# Substitutions in an antibody Fv against a UbiE/COQ5 methyltransferase

The starting design is an antibody Fv that sits across a helix and a neighboring strand of its target, the bacterial ubiquinone/menaquinone biosynthesis methyltransferase UbiE/COQ5.

Target sequence: MKSNILDIGCGTGSLTVQLEALGDVTGMDLSVDMLTVAAQKSANVNWLEGDMTSFDLQQQFDIITIFCDSLNYLQDETAVIETFINVLSSSD

Starting design: VH: EVQLVQSGAEVKKPGASVKVSCKASGYTITDYIMYWVRQAPGQGLEWIGEILPSEDFENFNEKFKSRATLTVDTSTSTAYLELSSLRSEDTAVYYCARKFSPAYWGQGTLVTVSS VL: DIQMTQSPSSLSASVGDRVTITCKASQNVGRLLAWFQQKPGKAPKGLIRSARYLESGVPSRFSGSGSGTDFTLTISSLQPEDFATYYCQQVGRGSSTFGQGTKVEIK

Structure prediction before any mutation:
């Protein structure tokens, strides 16, 4: 059984591509330059330009990952709270 | 202001090499992909390759991989394309560019390869 | 290698016309596709990134859509300064390949 996985703040996708072993992966990052690098590592990951605090999570994911460095880049408490709300709303 | 200023036009014989420079100002050159594109007379755009020094990343069009070298000198904020074993079909305008967010392009460098 | 095929190769249009240019990828490139405008003797100018987002300073009459293999650039009301050649470029797979270009000419 394959899980739907979202990796928020995927950067160059080094960790993101490892998640392919668990299912269908979407990697999200604000920087298209990072996504350009990431796309060289996998043709199977769905690479999306997006902000961790503003994306619409109505699409269902079984697993949502945020690596520690990505969370530390959020600018304020409101942005952190909005990220957690979006994650919780998607994780059914 | 962000600017990409390229070296001047070059005339080369077949078999020679050319090294085109692209001096970046107004941003940190190592933090954005610098890519190189050429355009032969009357033809479309052709991607040569790209480099992102902060990630030790390079990627090349297979057509150029054996003859093209991309480097960045961070002390001078200058990117370089070197193309060896030149042929007449390498005659083109060569551009450097920062592709996205926002896009900036160099003015182009005409390289003419003729015997 | 991914082939990027633009349609049409050229078109003639009048000021005020709605112009649609398509770009088809030989393989799925997700949304990592850009559009560029180039006028004769000039460097290309970025228009659209990630299939849908306007670059800074690009007029709102330009829009992009699509995902996967089929992409569209639309100019809602063509202006005199829009007569140019338009290129798509995928940045999502292997080489960062360009389409062959679409020349938009005055009718």
């Amino acid at each position: 059984m394959k899980s739907n996985i979202l990796d928020i703040g995927c950067g160059t996708g080094s960790l993101t591509v490892q998640l392919e072993a668990l299912g269908d992966v979407t990697g999200m990052d604000l920087s298209v330059d990072m996504l350009t690098v990431a796309a060289q590592k996998s043709a199977n990951v769905n690479w999306l330009e997006g902000d961790m605090t503003s994306f619409d999570l109505q699409q269902q994911f079984d697993i949502i990952t945020i690596f520690c460095d990505s969370l530390n880049y959020l600018q304020d408490e409101t942005a952190v709270i909005e990220t957690f709300i979006n994650v919780l709303s998607s994780s059914d | 202001e962000v600017q990409l200023v390229q070296s001047g036009a070059e005339v080369k014989k077949p078999g020679a090499s050319v090294k085109v420079s692209c001096k970046a100002s107004g941003y940190t050159i190592t933090d954005y992909i610098m890519y190189w594109v050429r355009q032969a007379p009357g033809q479309g755009l052709e991607w040569i390759g790209e480099i992102l020094p902060s990630e030790d990343f390079e990627n090349f069009n297979e057509k150029f991989k054996s003859r093209a070298t991309l480097t960045v000198d961070t002390s001078t904020s200058t990117a370089y394309l070197e193309l060896s074993s030149l042929r007449s079909e390498d005659t083109a305008v060569y551009y450097c560019a920062r592709k996205f967010s926002p896009a900036y392009w160099g003015q182009g460098t005409l390289v003419t390869v003729s015997s | 290698d991914i082939q990027m095929t633009q349609s049409p190769s050229s078109l003639s249009a009048s000021v005020g016309d709605r112009v649609t240019i398509t770009c088809k990828a030989s393989q799925n490139v997700g949304r990592l596709l850009a559009w560029f405008q180039q006028k004769p003797g000039k460097a290309p100018k970025g228009l659209i990134r990630s299939a849908r987002y306007l670059e800074s300073g690009v007029p709102s009459r330009f829009s992009g859509s699509g995902s996967g293999t089929d992409f569209t650039l639309t100019i809602s009301s063509l202006q005199p300064e829009d007569f140019a050649t338009y290129y798509c470029q995928q940045v999502g797979r292997g080489s960062s390949t360009f389409g062959q270009g679409t020349k938009v000419e005055i009718k």

Numbering is sequential along each chain, and antibody residues are marked heavy or light. Heavy I33, E55, F57 and F100, with light L32 and G94, meet the target helix from V32 to Q40. Light R49, S50 and Y53 gather around target E49 on the strand. Every structure and outcome here is computed, and nothing is measured.

## Heavy D31R + I33Y + E50Q

Heavy I33 rests on target D33 and T36 and hydrogen-bonds to D33 through its backbone, while heavy D31 grazes D33 and heavy E50 grazes T36. Any binding penalty from heavy D31R + I33Y + E50Q?

Yes, a large predicted penalty, so the starting design stays. The variant cannot be placed reliably on the target. Tyrosine may crowd the helix, but no substitution can be singled out.

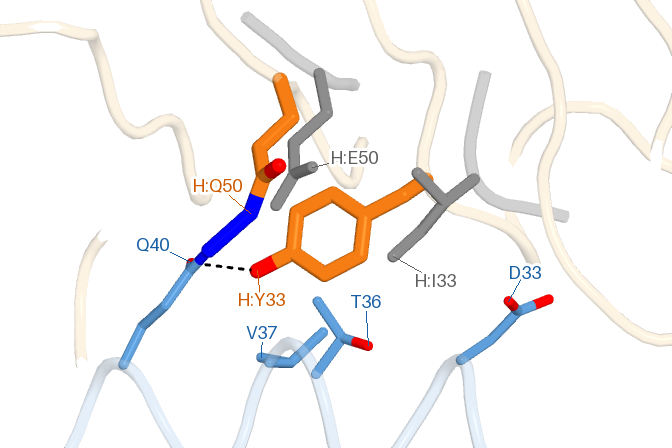
Heavy I33Y + E50Q near target D33, T36, V37 and Q40, with old side chains gray, new ones orange and target residues blue. Here and below, any dashes link polar atoms that lie close in one sampled model; the text goes by what most predictions agree on, which may be fewer bonds.

## Heavy L52F + light G30Q + R31Q

Heavy L52 skims target M34 and V37, light G30 has no lasting contact, and light R31 lies against target L48. How would heavy L52F + light G30Q + R31Q change the interaction?

They are predicted to strengthen it, and this variant becomes the running best. Heavy F52 covers target D33, M34 and V37, light Q30 hydrogen-bonds to the target V45 backbone, and light Q31 stays against L48. The light G92 backbone also gains a hydrogen bond to target Q40. Fuller packing and the new bonds may both contribute.

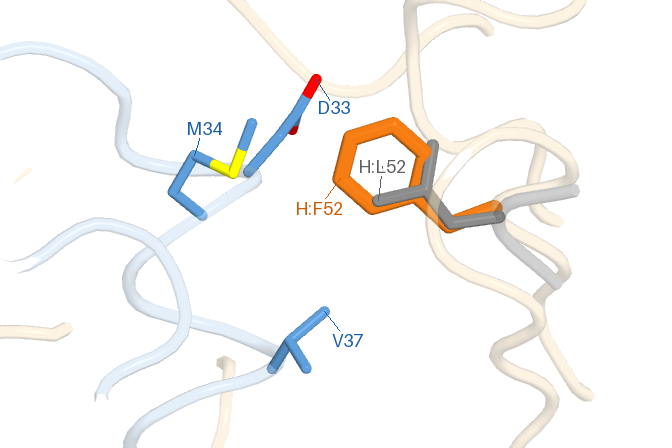
Heavy L52F beside target D33, M34 and V37.

## Light Q30W

Light Q30 hydrogen-bonds to the target V45 backbone. What's light Q30W likely to do to binding?

Enhance it, by prediction, so the tryptophan is carried forward. It keeps the bond and spreads over target A39, A43, N46 and W47. The indole probably suits this spot because it pairs a hydrogen-bond donor with a broad nonpolar face. Elsewhere, heavy F57 and K99 engage target T36, while light R93 and G94 loosen from target A43 and Q40.

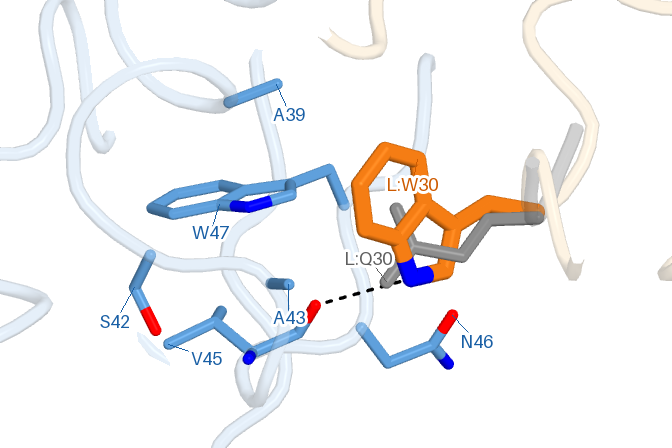
Light Q30W among target A39, A43, V45, N46 and W47.

## Heavy N59D + light R49N + R93L

Light R49 forms a salt bridge with target E49. Heavy N59 brushes target Q40, and light R93 brushes Q40 and A43. Any binding penalty from heavy N59D + light R49N + R93L?

Yes, a severe one is predicted, and the running best stands. No dependable pose emerges. Losing the positive charge opposite target E49 is a plausible cause, though it is not isolated.

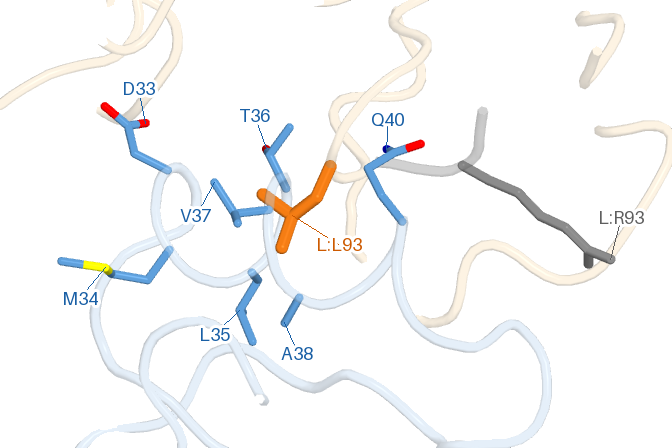
Light R93L, laid onto the earlier design's pose, with target D33 through A38 and Q40.

## Light W30G + Q31R

Light W30 covers the target patch around W47 and bonds to V45, while light Q31 now only grazes target L48. How would light W30G + Q31R change the interaction?

They are predicted to weaken it, and neither is kept. Light R31 settles against target L48, but light G30 merely skims N46. Backbone bonds from heavy I33 and light V91 to the helix also vanish. The arginine apparently cannot make up for the missing indole.

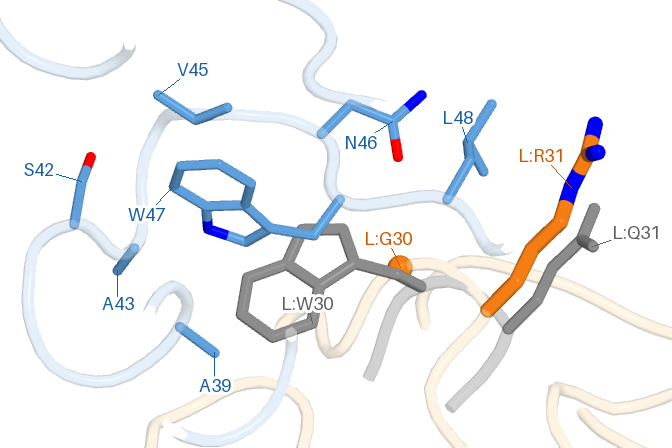
Light W30G + Q31R near target A39, A43 and V45 through L48.

## Heavy I33T + F57T + F100L

These residues line the target helix: heavy I33 at D33 and T36, heavy F57 at T36, V37 and Q40, and heavy F100 at V32. What's heavy I33T + F57T + F100L likely to do to binding?

Diminish it greatly, in the prediction, so the running best holds. The variant's placement is uncertain. Shrinking these side chains together may remove too much nonpolar surface.

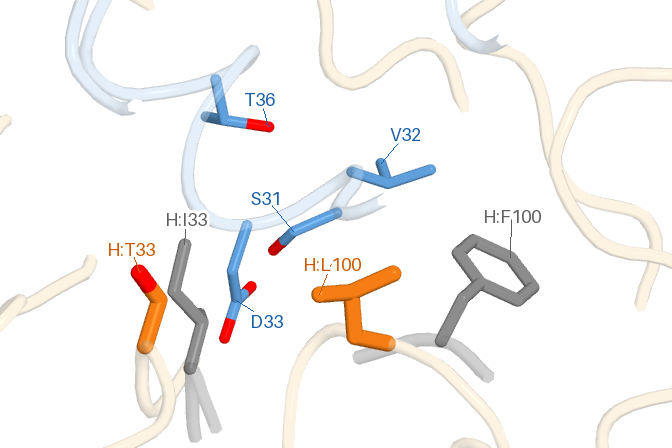
Heavy I33T + F100L near target S31, V32, D33 and T36.

## Heavy D31E + F52M + light G94L

Heavy F52 covers target D33, M34 and V37, while heavy D31 just reaches D33 and light G94 just reaches Q40. Any binding penalty from heavy D31E + F52M + light G94L?

Yes, a penalty is predicted, and the variant is dropped. Heavy M52 loses target V37, heavy E31 finds no stable partner, and light L94 adds nothing. Hydrogen bonds from heavy K99 to target T36 and light G92 to target Q40 disappear. The cost may be shared among these losses.

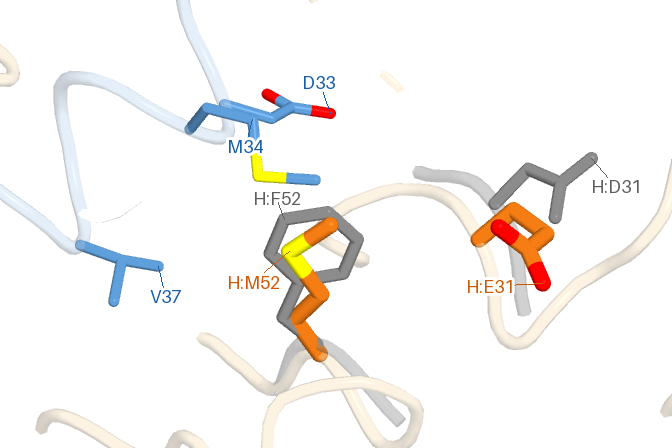
Heavy F52M + D31E near target D33, M34 and V37.

## Light G94A

Light G94 has only a glancing contact with target Q40. How would light G94A change the interaction?

It is predicted to weaken it, so glycine stays. Alanine makes the same faint contact, but the light G92 backbone bond to Q40 is lost, as in the leucine variant. Glycine probably permits a loop shape that presents this bond.

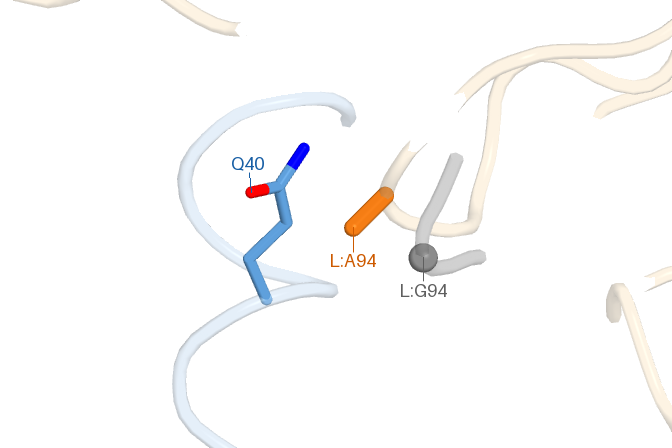
Light G94A beside target Q40.

## Heavy F100Y + light W30I + Y53L

Heavy F100 touches target V32, light W30 fills the patch around target W47, and light Y53 leans on target E49. What's heavy F100Y + light W30I + Y53L likely to do to binding?

The prediction is a steep decline, leaving the running best unchanged. Heavy Y100 and light L53 keep their partners. Light I30 holds target N46 and W47 but loses A39, A43 and the V45 bond, which its side chain cannot form. That may explain part of the decline, alongside lost contacts at target L35 and T36.

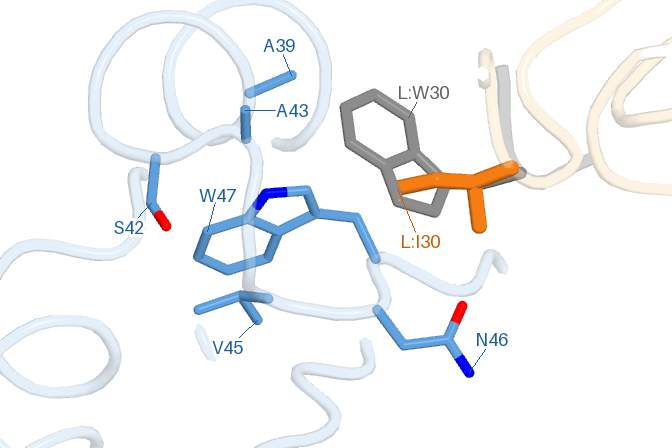
Light W30I among target A39, A43, V45, N46 and W47.

## Heavy K99L + light W30Y + R49P

Heavy K99 touches target D33 and hydrogen-bonds to T36, light W30 bonds to target V45 within its patch, and light R49 pairs with target E49. Any binding penalty from heavy K99L + light W30Y + R49P?

Yes, a large one is computed, and none is kept. Light Y30 bonds to the target A43 backbone and touches V45, N46 and W47, but heavy L99 and light P49 disengage, and light Y53 slips off E49. The lost polar pairings are likely contributors, and proline may also distort the framework.

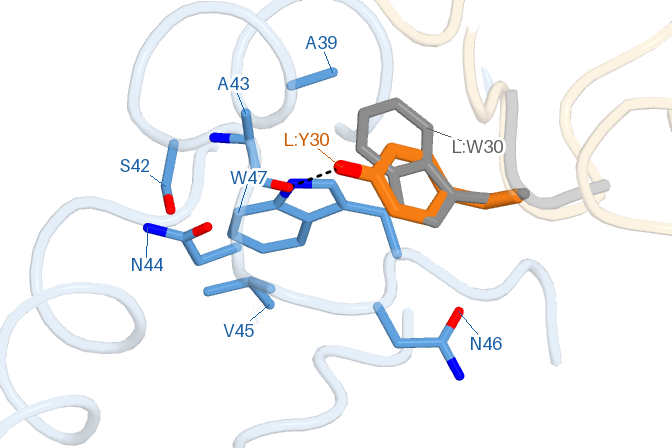
Light W30Y near target A39 and S42 through W47.

## Heavy N59V

Heavy N59 lightly touches target Q40. How would heavy N59V change the interaction?

It is expected to weaken it, so asparagine remains. Valine has no lasting target contact and the other contacts hold, so they do little to explain this result.

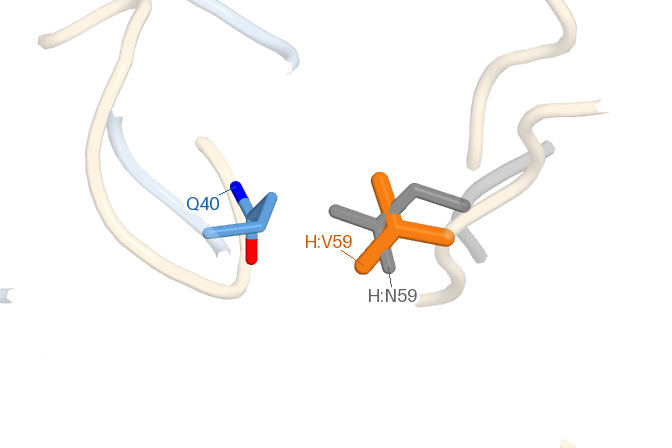
Heavy N59V near target Q40.

## Heavy Y32H + F100N

Heavy Y32 grazes target D33, and heavy F100 rests on target V32. What's heavy Y32H + F100N likely to do to binding?

Enhance it, according to the prediction, giving a new running best. Heavy H32 presses against target D33 and hydrogen-bonds to it. Heavy N100 hardly reaches V32, but heavy K99 shifts its packing there from D33. Histidine may place a donor better for the aspartate, although neither substitution is tried alone.

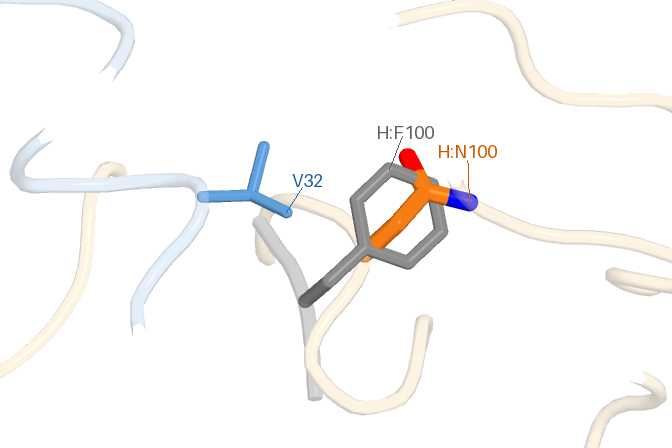
Heavy F100N beside target V32.

## Heavy I33L + light L32F

Heavy I33 sits on target D33 and T36, and light L32 meets target L35. Any binding penalty from heavy I33L + light L32F?

Yes, the predicted penalty is large, and both are discarded. Heavy L33 preserves the packing and backbone bond, while light F32 touches target W47 as well as L35. The contacts do not account for the loss.

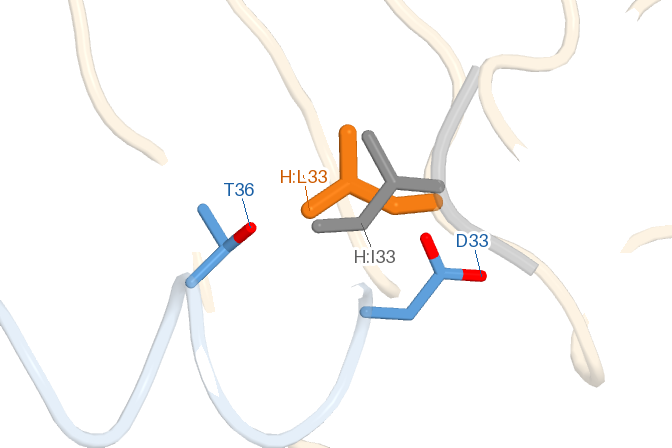
Heavy I33L beside target D33 and T36.

## Heavy S101K

Heavy S101 has no consistent contact with the target. How would heavy S101K change the interaction?

Little change is predicted, so serine stays. Lysine forms a salt bridge with target E49 and bonds to the target L30 backbone, but heavy H32 loses its bond to target D33. The gains and the loss may roughly cancel.

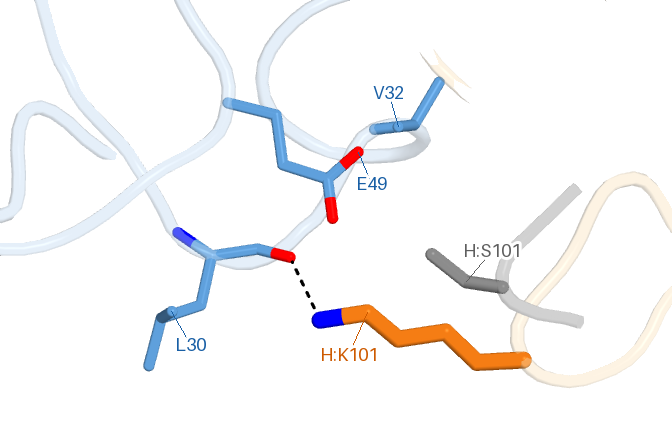
Heavy S101K near target L30, V32 and E49.

## Light L32F

Light L32 lies against target L35. What's light L32F alone likely to do to binding?

Diminish it sharply, as modelled, so leucine is retained. Phenylalanine again touches target L35 and W47, and its ring may be too bulky between helix and strand. This substitution could account for the earlier drop, leaving the effect of heavy I33L unknown.

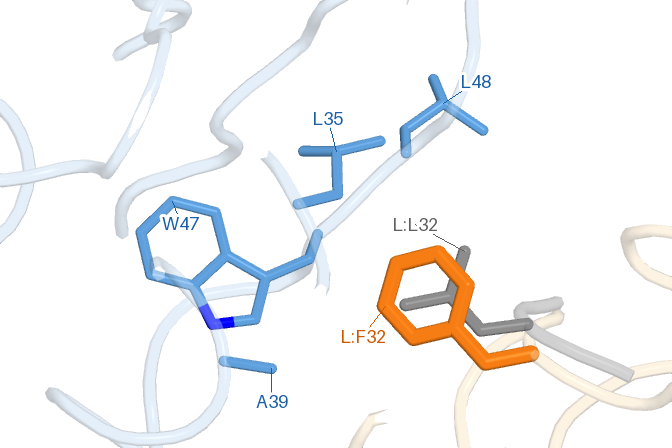
Light L32F among target L35, A39, W47 and L48.

## What does this target want from a binder?

The overall best design carries heavy Y32H + L52F + F100N and light G30W + R31Q. It is predicted to bind far better than the start, with moderate confidence in the modelled interface.

Final design: VH: EVQLVQSGAEVKKPGASVKVSCKASGYTITDHIMYWVRQAPGQGLEWIGEIFPSEDFENFNEKFKSRATLTVDTSTSTAYLELSSLRSEDTAVYYCARKNSPAYWGQGTLVTVSS VL: DIQMTQSPSSLSASVGDRVTITCKASQNVWQLLAWFQQKPGKAPKGLIRSARYLESGVPSRFSGSGSGTDFTLTISSLQPEDFATYYCQQVGRGSSTFGQGTKVEIK

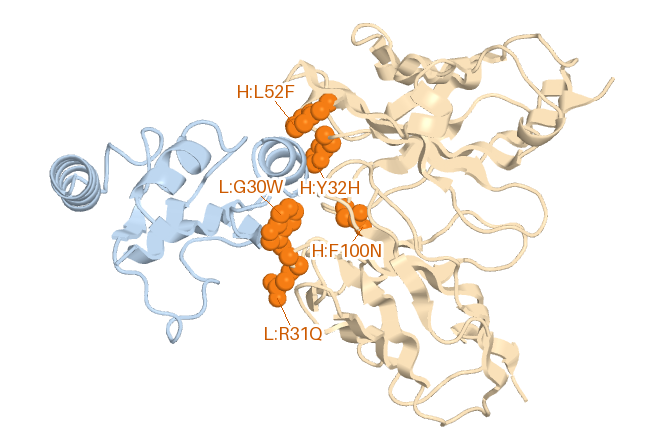
The final complex, with the target pale blue, the binder pale orange and side chains that differ from the start as orange spheres.

Along the target helix, the predictions favor nonpolar cover from heavy I33, F52 and F57, with hydrogen-bond donors at heavy H32 and K99 for target D33 and T36. Heavy E55 extends the packing to target T12 and M34, while heavy position 100 need not be aromatic, at least alongside H32.

On the light chain, they favor W30, which both covers the patch around target W47 and bonds to the V45 backbone. The preferred designs also keep positively charged light R49, polar S50 and aromatic Y53 around target E49.

They disfavor phenylalanine in place of light L32, a side chain at light G94, and valine in place of heavy N59. Variants that strip the helix packing or remove the salt bridge also fare poorly, though those changes are seen only in combination.